Mutating a minibinder against a Chlamydiota acylphosphatase

This site on an acylphosphatase from Chlamydiota posed a mixed chemical problem. Aromatic rings projected from its loops among lysines, an arginine and several polar side chains, so a binder had to cover greasy surface while compensating the neighbouring polar groups for any water it displaced.

Target sequence: MKEIIQLHAVFKGNVQGVFFRQHIKEYAEKLNVKGYVKNLKNGSVEMIAISDKQTLQTLLDQIIKKPGQGSISNIEKNYSKQNLKKFENFEILY

The starting binder had 66 residues, arranged as an acidic leading loop and two helices: NEDDEEDEDGYTKKERREMKERDRVQLLMLKNLAHFVAERGLPLSLSQMEAIVTRATAEWVKANFQ

The predicted pose of the binder on its target:
């Protein structure tokens, strides 16, 4: 089943300035996942990712296994089927 | 002035420009290091190169953005 949903994730830890967003973008592009990542002022990274559930789980697993120079202490995750914004690509936003 | 207005995330326009510039410089540093490593056949991994560039970027930010 290929229902398209949204994953909203907030990654906490040592995740800014360590190529974390760039690695997420690379993983998302290889999986053809659309959305964005951006730094939050509190030191976290926010991700919005749009795909089927299985692909989003694969993306999240890759991020967790290979955070690059960073380390993840916690992830807040929310899946949603409503009010999905359409994205043409996966971008780092500022 | 309008550059001092914070957006809904608490960032000014100046802070947003500096965030973009920091990322641009950091990625340029990595590209140049990777080219050098490849040209010289050096045994540095991507992880090692990213660690070097992460430190260099922190120094650059201190020098340029305070």
């Amino acid at each position: 089943m290929k229902e398209i949903i949204q994953l909203h994730a907030v990654f906490k830890g040592n995740v800014q300035g360590v190529f974390f967003r760039q690695h997420i973008k690379e993983y998302a592009e290889k999986l053809n996942v659309k959305g964005y990542v951006k730094n939050l002022k509190n030191g976290s990274v926010e991700m919005i990712a749009i795909s089927d559930k299985q692909t989003l789980q694969t993306l999240l697993d890759q991020i967790i296994k290979k955070p690059g120079q960073g380390s993840i202490s916690n992830i807040e995750k929310n899946y949603s089927k409503q009010n999905l914004k359409k994205f043409e690509n996966f971008e780092i936003l500022y | 002035n309008e550059d001092d207005e914070e957006d809904e995330d608490g960032y000014t326009k100046k802070e947003r420009r500096e965030m973009k510039e920091r990322d641009r410089v950091q990625l340029l540093m990595l590209k140049n290091l990777a080219h050098f490593v490849a040209e010289r056949g050096l045994p540095l991994s991507l992880s090692q190169m990213e660690a070097i560039v992460t430190r260099a970027t922190a120094e650059w930010v201190k020098a340029n953005f305070q």

Nothing here was measured: the structures were computed, and each effect on binding was judged from the modelled interface. Every step mutated the best design so far, called the incumbent.

Step 1. E15L/L30A/E50G probably left the binder holding the target far less tightly. In the starting design, Glu15 formed a salt bridge with target Lys41, Leu30 lay against target Phe19, and Glu50 touched the target's Phe19 and Gln69 while hydrogen-bonding to its His23. The variant could not be placed reliably, and no single mutation could be blamed.

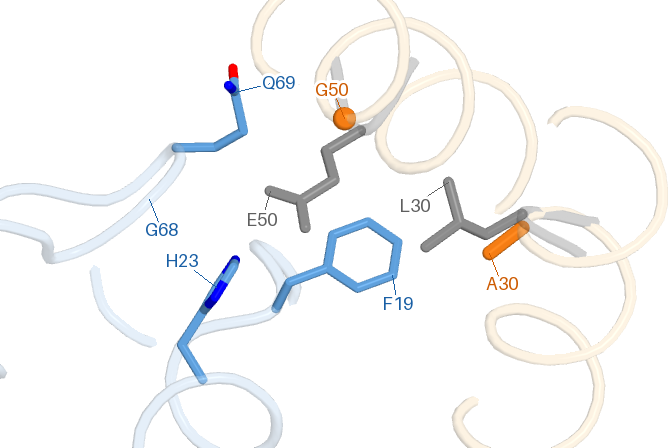
E50G and L30A superposed on the earlier pose near target Phe19, His23 and Gln69, with old side chains gray, new ones orange and target residues blue. Only one of the repeated predictions is pictured each time, with dashes for its possible hydrogen bonds; some don't hold up in repeat predictions, and the text doesn't count them.

Step 2. One would expect the Y11W variant to bind more tightly than the starting design, and it became the incumbent. Tyr11, in the binder's leading loop, had hydrogen-bonded to the backbone of target Leu40 and Lys41 and leaned on the lysine. Tryptophan gave up those bonds but rested against both residues, suggesting that its broader ring covered this patch better.

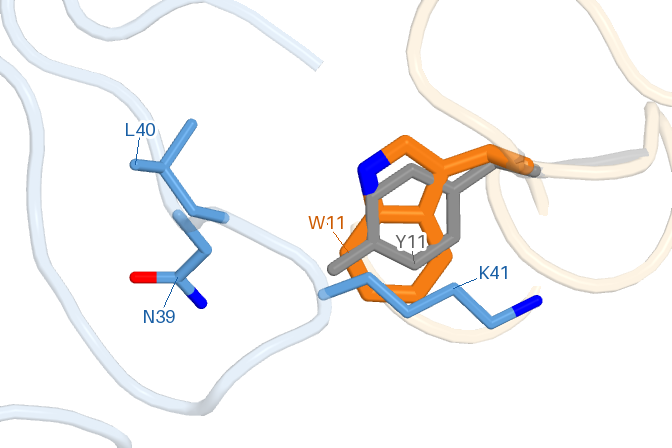
Y11W beside target Asn39, Leu40 and Lys41.

Step 3. The binder bearing R16P was predicted to fall far short of the incumbent. Arg16, in the binder's first helix, had lain against target Tyr94 and hydrogen-bonded to its backbone. With proline, no dependable binding mode emerged, plausibly because a residue lacking an amide hydrogen disturbed the helix.

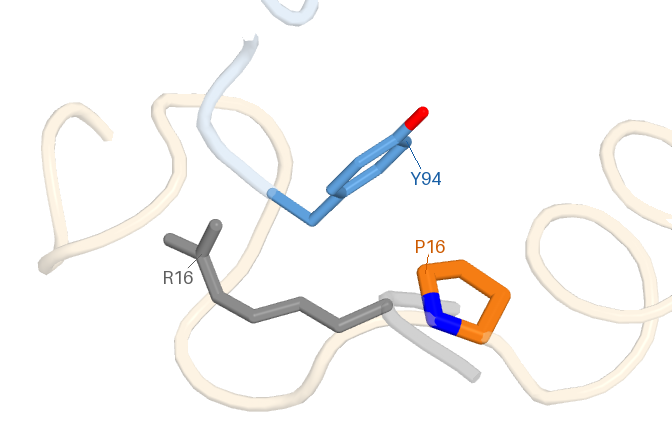
R16P superposed on the earlier pose beside target Tyr94.

Step 4. L46H probably left binding about as tight as before, and the incumbent stayed. Neither leucine nor histidine at this position in the second helix made a lasting contact with the target.

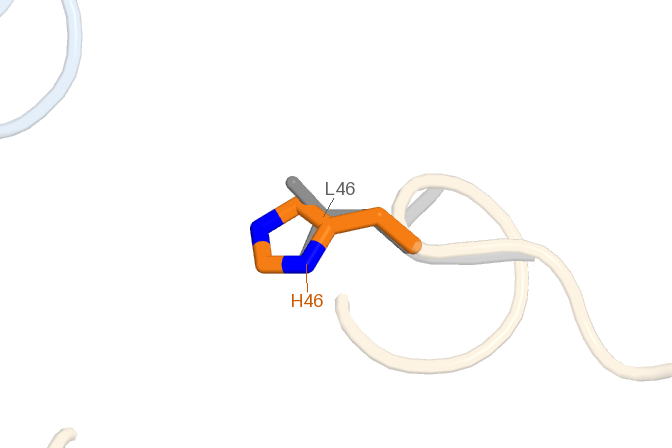
L46H, with no target residue close enough to draw.

Step 5. One would expect the D23T variant to bind far more weakly than the incumbent. From the first helix, Asp23 had formed a salt bridge with target Arg21 while touching and hydrogen-bonding to target Tyr94. Threonine instead met target Gln69, with the binder docked differently. The carboxylate apparently helped fix the orientation by engaging a cation and a hydrogen-bond partner together.

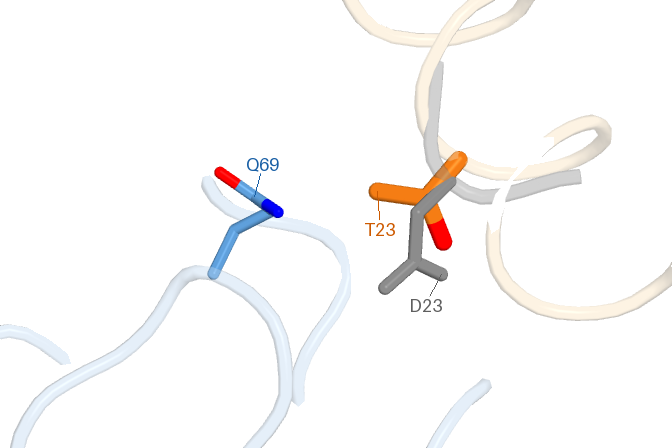
D23T near target Gln69, with the earlier binder superposed on the variant's pose.

Step 6. The binder bearing K20M/E50R/A51H underperformed the incumbent in the calculation. Met20 kept the lysine's contact with target Tyr94, and His51 hydrogen-bonded to target Gln69, which alanine had only grazed. Arg50 stayed on target Phe19 but exchanged the target's His23 and Gln69 for a salt bridge with its Glu26. Elsewhere, binder Thr54 reached target Val18, while binder Arg16 stopped resting on Tyr94. The new contacts seemingly did not repay the losses.

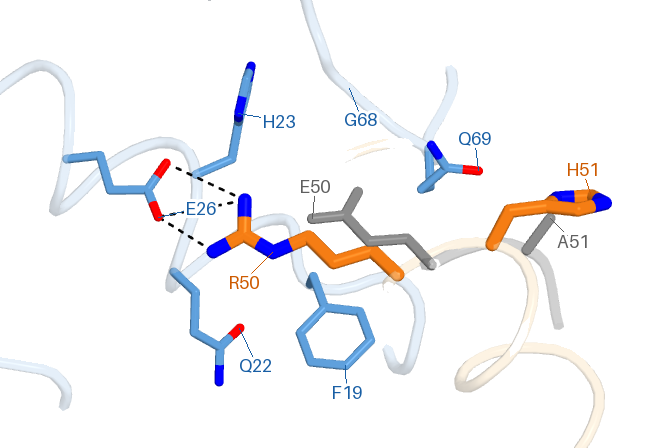
E50R and A51H among target Phe19, His23, Glu26 and Gln69.

Step 7. A34K/F36E/E59A probably made little difference to binding, and it was not carried forward. None of these helical positions engaged the target steadily before or after, consistent with their tolerating the changes in charge.

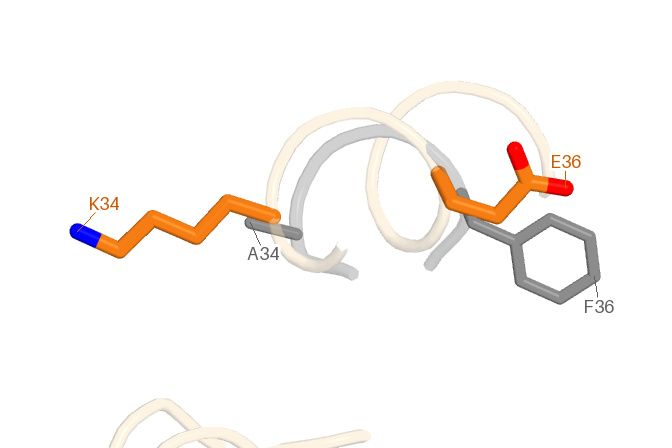
A34K and F36E, with no target residue within drawing range.

Step 8. One would expect the D7G/F36E/V61A variant to bind more tightly, and it became the incumbent, retaining Y11W. None of the mutated positions, in the leading loop, first helix and second helix respectively, held a target contact in either design. Elsewhere, binder Asp9 settled against target Lys38 and binder Trp11 gained a hydrogen bond to the backbone of target Asn39, although binder Arg16 also approached the like charge of Lys38. Glycine may have let the loop seat better, but no mutation was isolated as the cause.

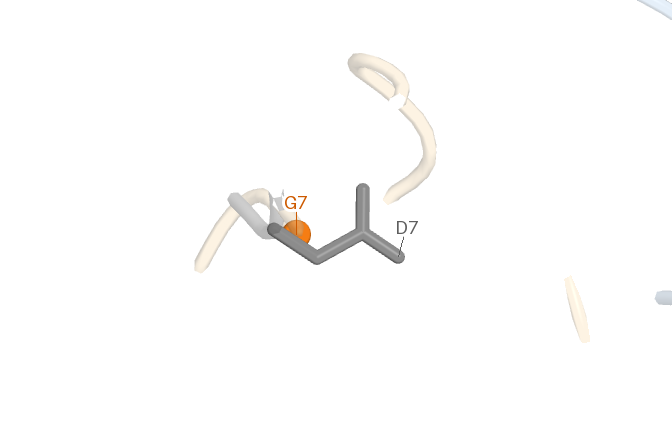
D7G, with no target residue near enough to show.

Step 9. The binder bearing E59A was predicted to perform like the incumbent, which stayed. Neither glutamate nor alanine engaged the target from this part of the second helix, so the charge appeared dispensable.

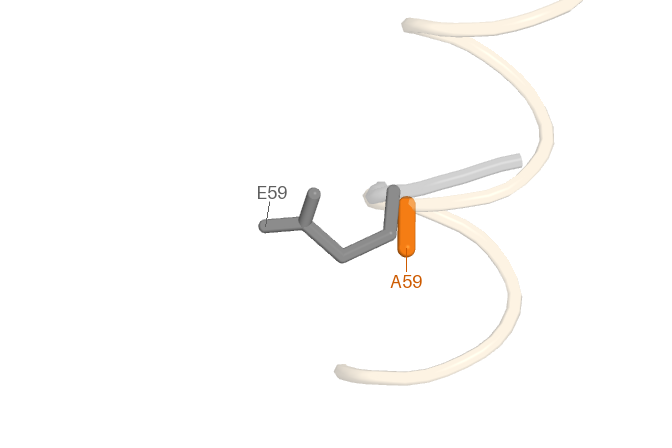
E59A, with no target residue close enough to draw.

Step 10. F65L probably left the binder holding on about as tightly, and it was not kept. This position in the binder's tail had no persistent target contact with either side chain. Binder Thr54 lost touch with target Val18, which suggested that this contact contributed little.

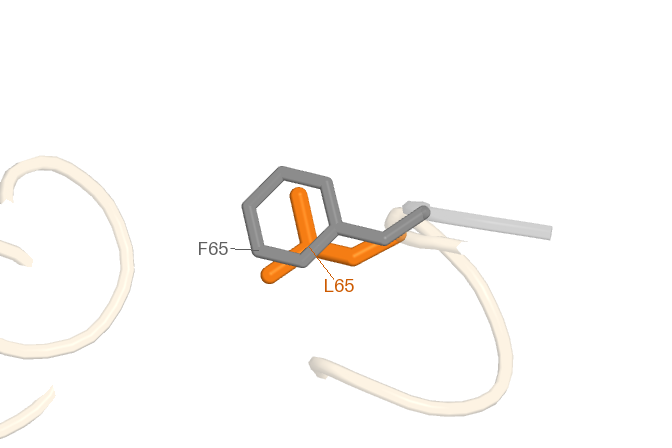
F65L, with no target residue within drawing range.

Step 11. One would expect the R22K/D23T/S47D variant to bind far more weakly than the incumbent. The binder adopted a different pose, in which Lys22 paired with target Glu26, whereas Arg22 had lacked a steady partner. Position 23 again left the target's Arg21 and Tyr94 for its Gln69. Ser47 had hydrogen-bonded to that glutamine, but Asp47 went to the target's Arg21, Asn39 and Tyr94. The new carboxylate seemed to take over the site vacated by Asp23, without rescuing predicted binding.

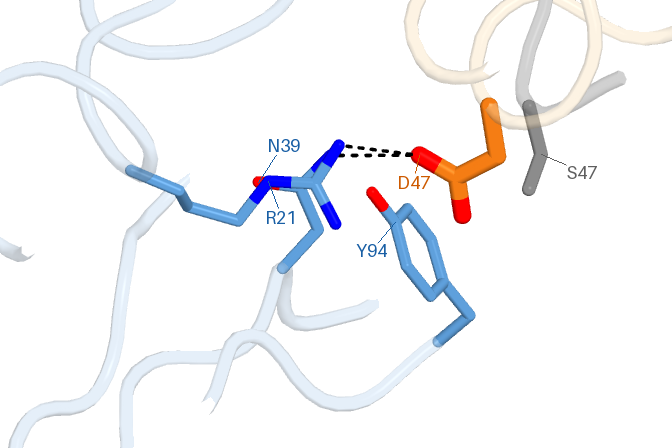
S47D near target Arg21, Asn39 and Tyr94, with the earlier binder superposed on the variant's pose.

Step 12. The binder bearing D9Y/E15D/V53Y fell far below the incumbent in predicted binding. Asp9 and Glu15 had formed salt bridges with target Lys38 and Lys41 respectively, and Val53 had sat against target Phe19. The variant had no trustworthy pose, and the lost charge, the shortened acid or the added bulk could each have been responsible.

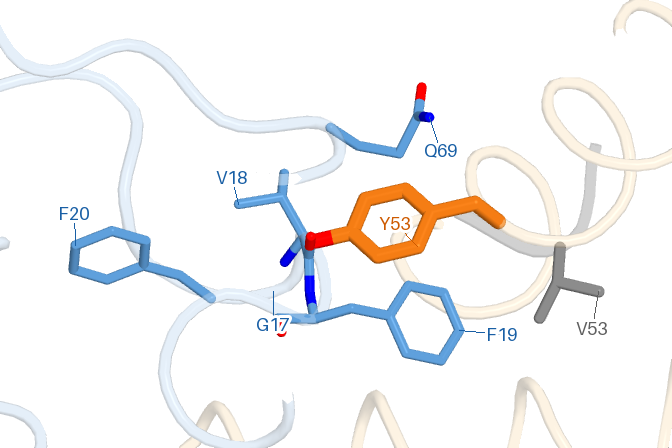
V53Y superposed on the earlier pose near target Val18, Phe19 and Gln69.

Step 13. E15D alone probably left the binder holding the target far less tightly. Glu15 had reached from the first helix to target Lys41, whereas the aspartate variant could not be docked with confidence. Since the charge was unchanged, the likely cause was the missing methylene's reach, or perhaps aspartate's poorer fit to a helix.

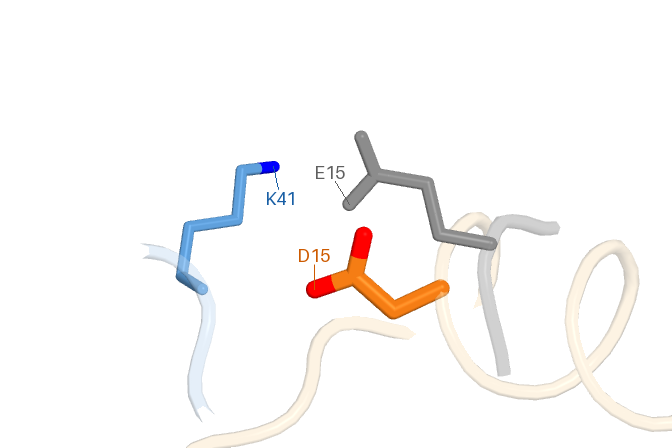
E15D superposed on the earlier pose beside target Lys41.

Step 14. One would expect the R16A/R22L/E50Q variant to bind much more weakly than the incumbent. Ala16 lost the arginine's hold on target Tyr94, position 22 remained without a partner, and binder Thr54 slipped off target Val18. Gln50 still touched the target's Phe19 and Gln69 but no longer its His23. A neutral amide may have suited that histidine less well, though the simultaneous mutations left this uncertain.

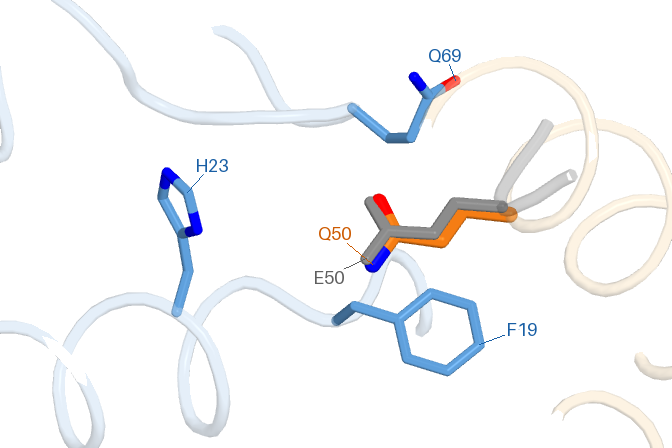
E50Q beside target Phe19, His23 and Gln69.

Step 15. The binder bearing K20E/D23E/Q26N was computed to underperform the incumbent by a wide margin. Along the first helix, Lys20 had touched target Tyr94, Asp23 had engaged target Arg21 and Tyr94, and Gln26 had hydrogen-bonded to the backbone of target Gly17 while lying against target Phe19. No reliable pose remained. Reversing a charge while lengthening one polar side chain and shortening another may have spoiled the fit of this face.

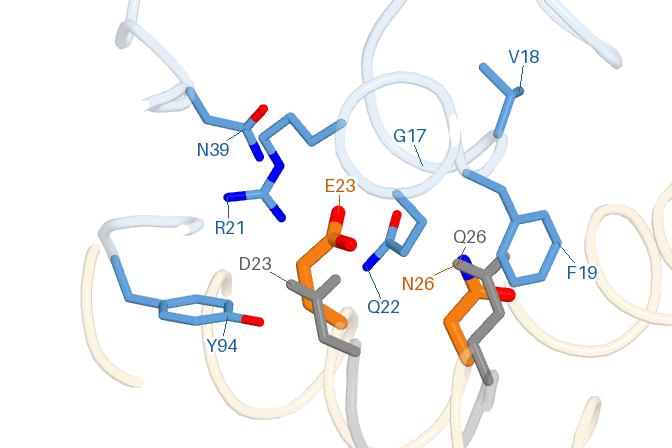
D23E and Q26N with target Gly17, Phe19, Arg21 and Tyr94.

Step 16. E50R by itself probably weakened binding greatly. As in step 6, arginine stayed against target Phe19 and paired with target Glu26, giving up the target's His23 and Gln69. The new salt bridge seemed a poor substitute for glutamate's contacts, a reading consistent with the loss of His23 in the glutamine-bearing variant of step 14.

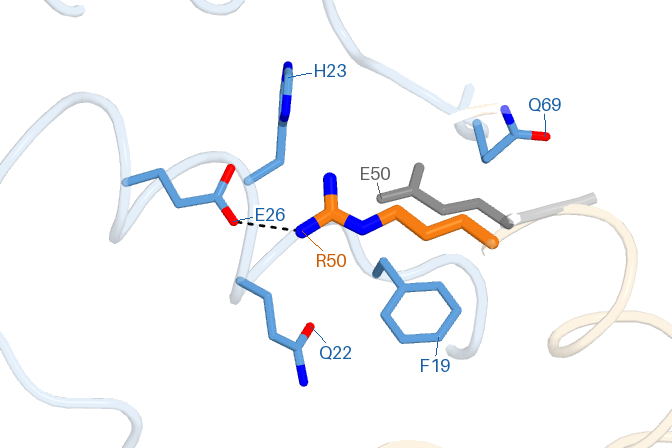
E50R among target Phe19, His23, Glu26 and Gln69.

Step 17. One would expect the R16V variant to bind about as tightly as the incumbent, which was retained. Valine only brushed target Tyr94 and lost the hydrogen bond to its backbone, but it also removed a positive charge near target Lys38. Those effects may have cancelled. Arginine thus looked replaceable, pointing to backbone disruption as the trouble with proline in step 3.

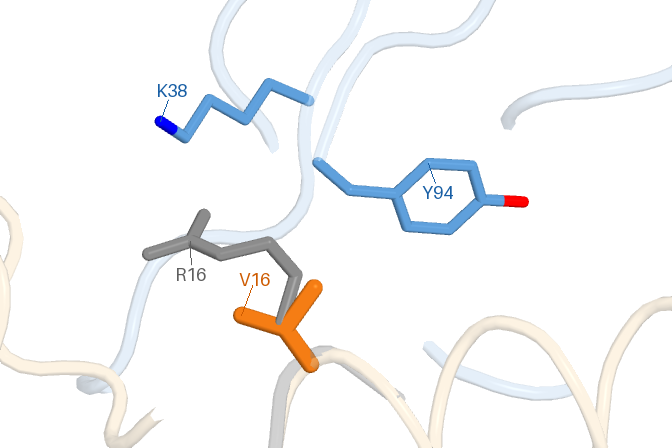
R16V near target Lys38 and Tyr94.

Step 18. The binder bearing L30F performed like the incumbent in the prediction and was not adopted. Both leucine and phenylalanine rested against target Phe19 from the first helix, so there was apparently room for a ring but no advantage in it.

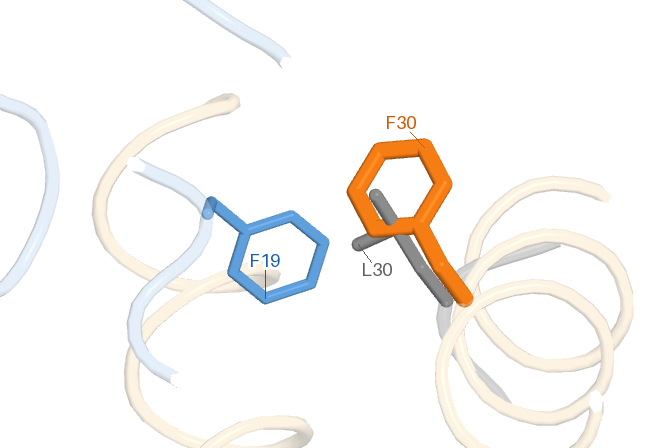
L30F beside target Phe19.

Step 19. V53Y probably left the binder gripping the target far less tightly. Val53, in the second helix, had nestled against target Phe19, whereas tyrosine scarcely met it. The long phenolic side chain presumably could not fit where the compact valine had.

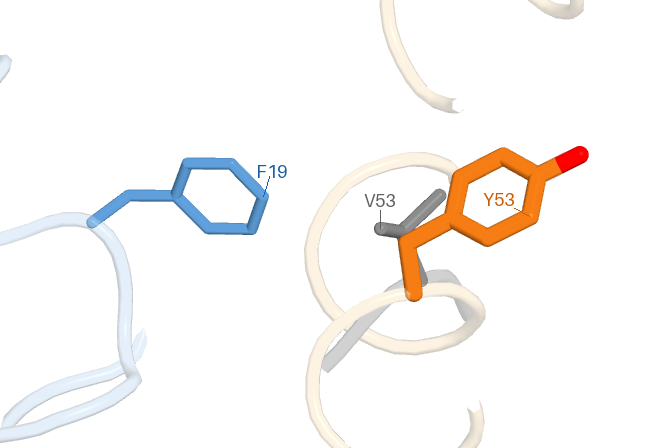
V53Y beside target Phe19.

The best design overall was the incumbent from step 8, carrying D7G/Y11W/F36E/V61A. It was predicted to bind far better than the starting design, and its interface was modelled with confidence.

Final sequence: NEDDEEGEDGWTKKERREMKERDRVQLLMLKNLAHEVAERGLPLSLSQMEAIVTRATAEWAKANFQ

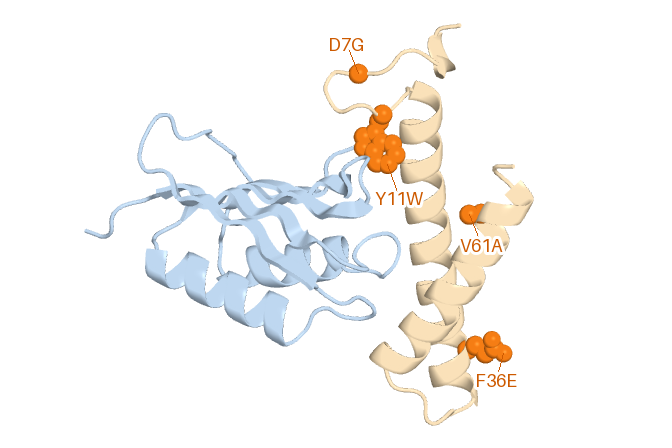
The final complex, with the target pale blue, the binder pale orange and side chains that differ from the start shown as orange spheres.

The predictions favored a binder that surrounded target Phe19 and placed acids precisely on either side. Binder Gln26, Leu27, Leu30, Glu50 and Val53 enclosed the ring, with leucine or phenylalanine acceptable at 30 but compact valine preferred to tyrosine at 53. The acids best supported by single mutations were Glu15 for target Lys41, Asp23 for target Arg21 and Tyr94, and Glu50 for target His23. Tryptophan was favored over tyrosine at binder position 11, against the target's Asn39 to Lys41. Binder Asp9 and Ser47 also held target Lys38 and Gln69, though neither was tested alone.

The predictions disfavored shortening the acid at binder position 15, replacing that at 23 with threonine, reversing the charge at 50, and putting proline at 16 or a bulky ring at 53. Positions without target contacts were generally tolerant, and one combination of mutations there improved predicted binding, apparently indirectly.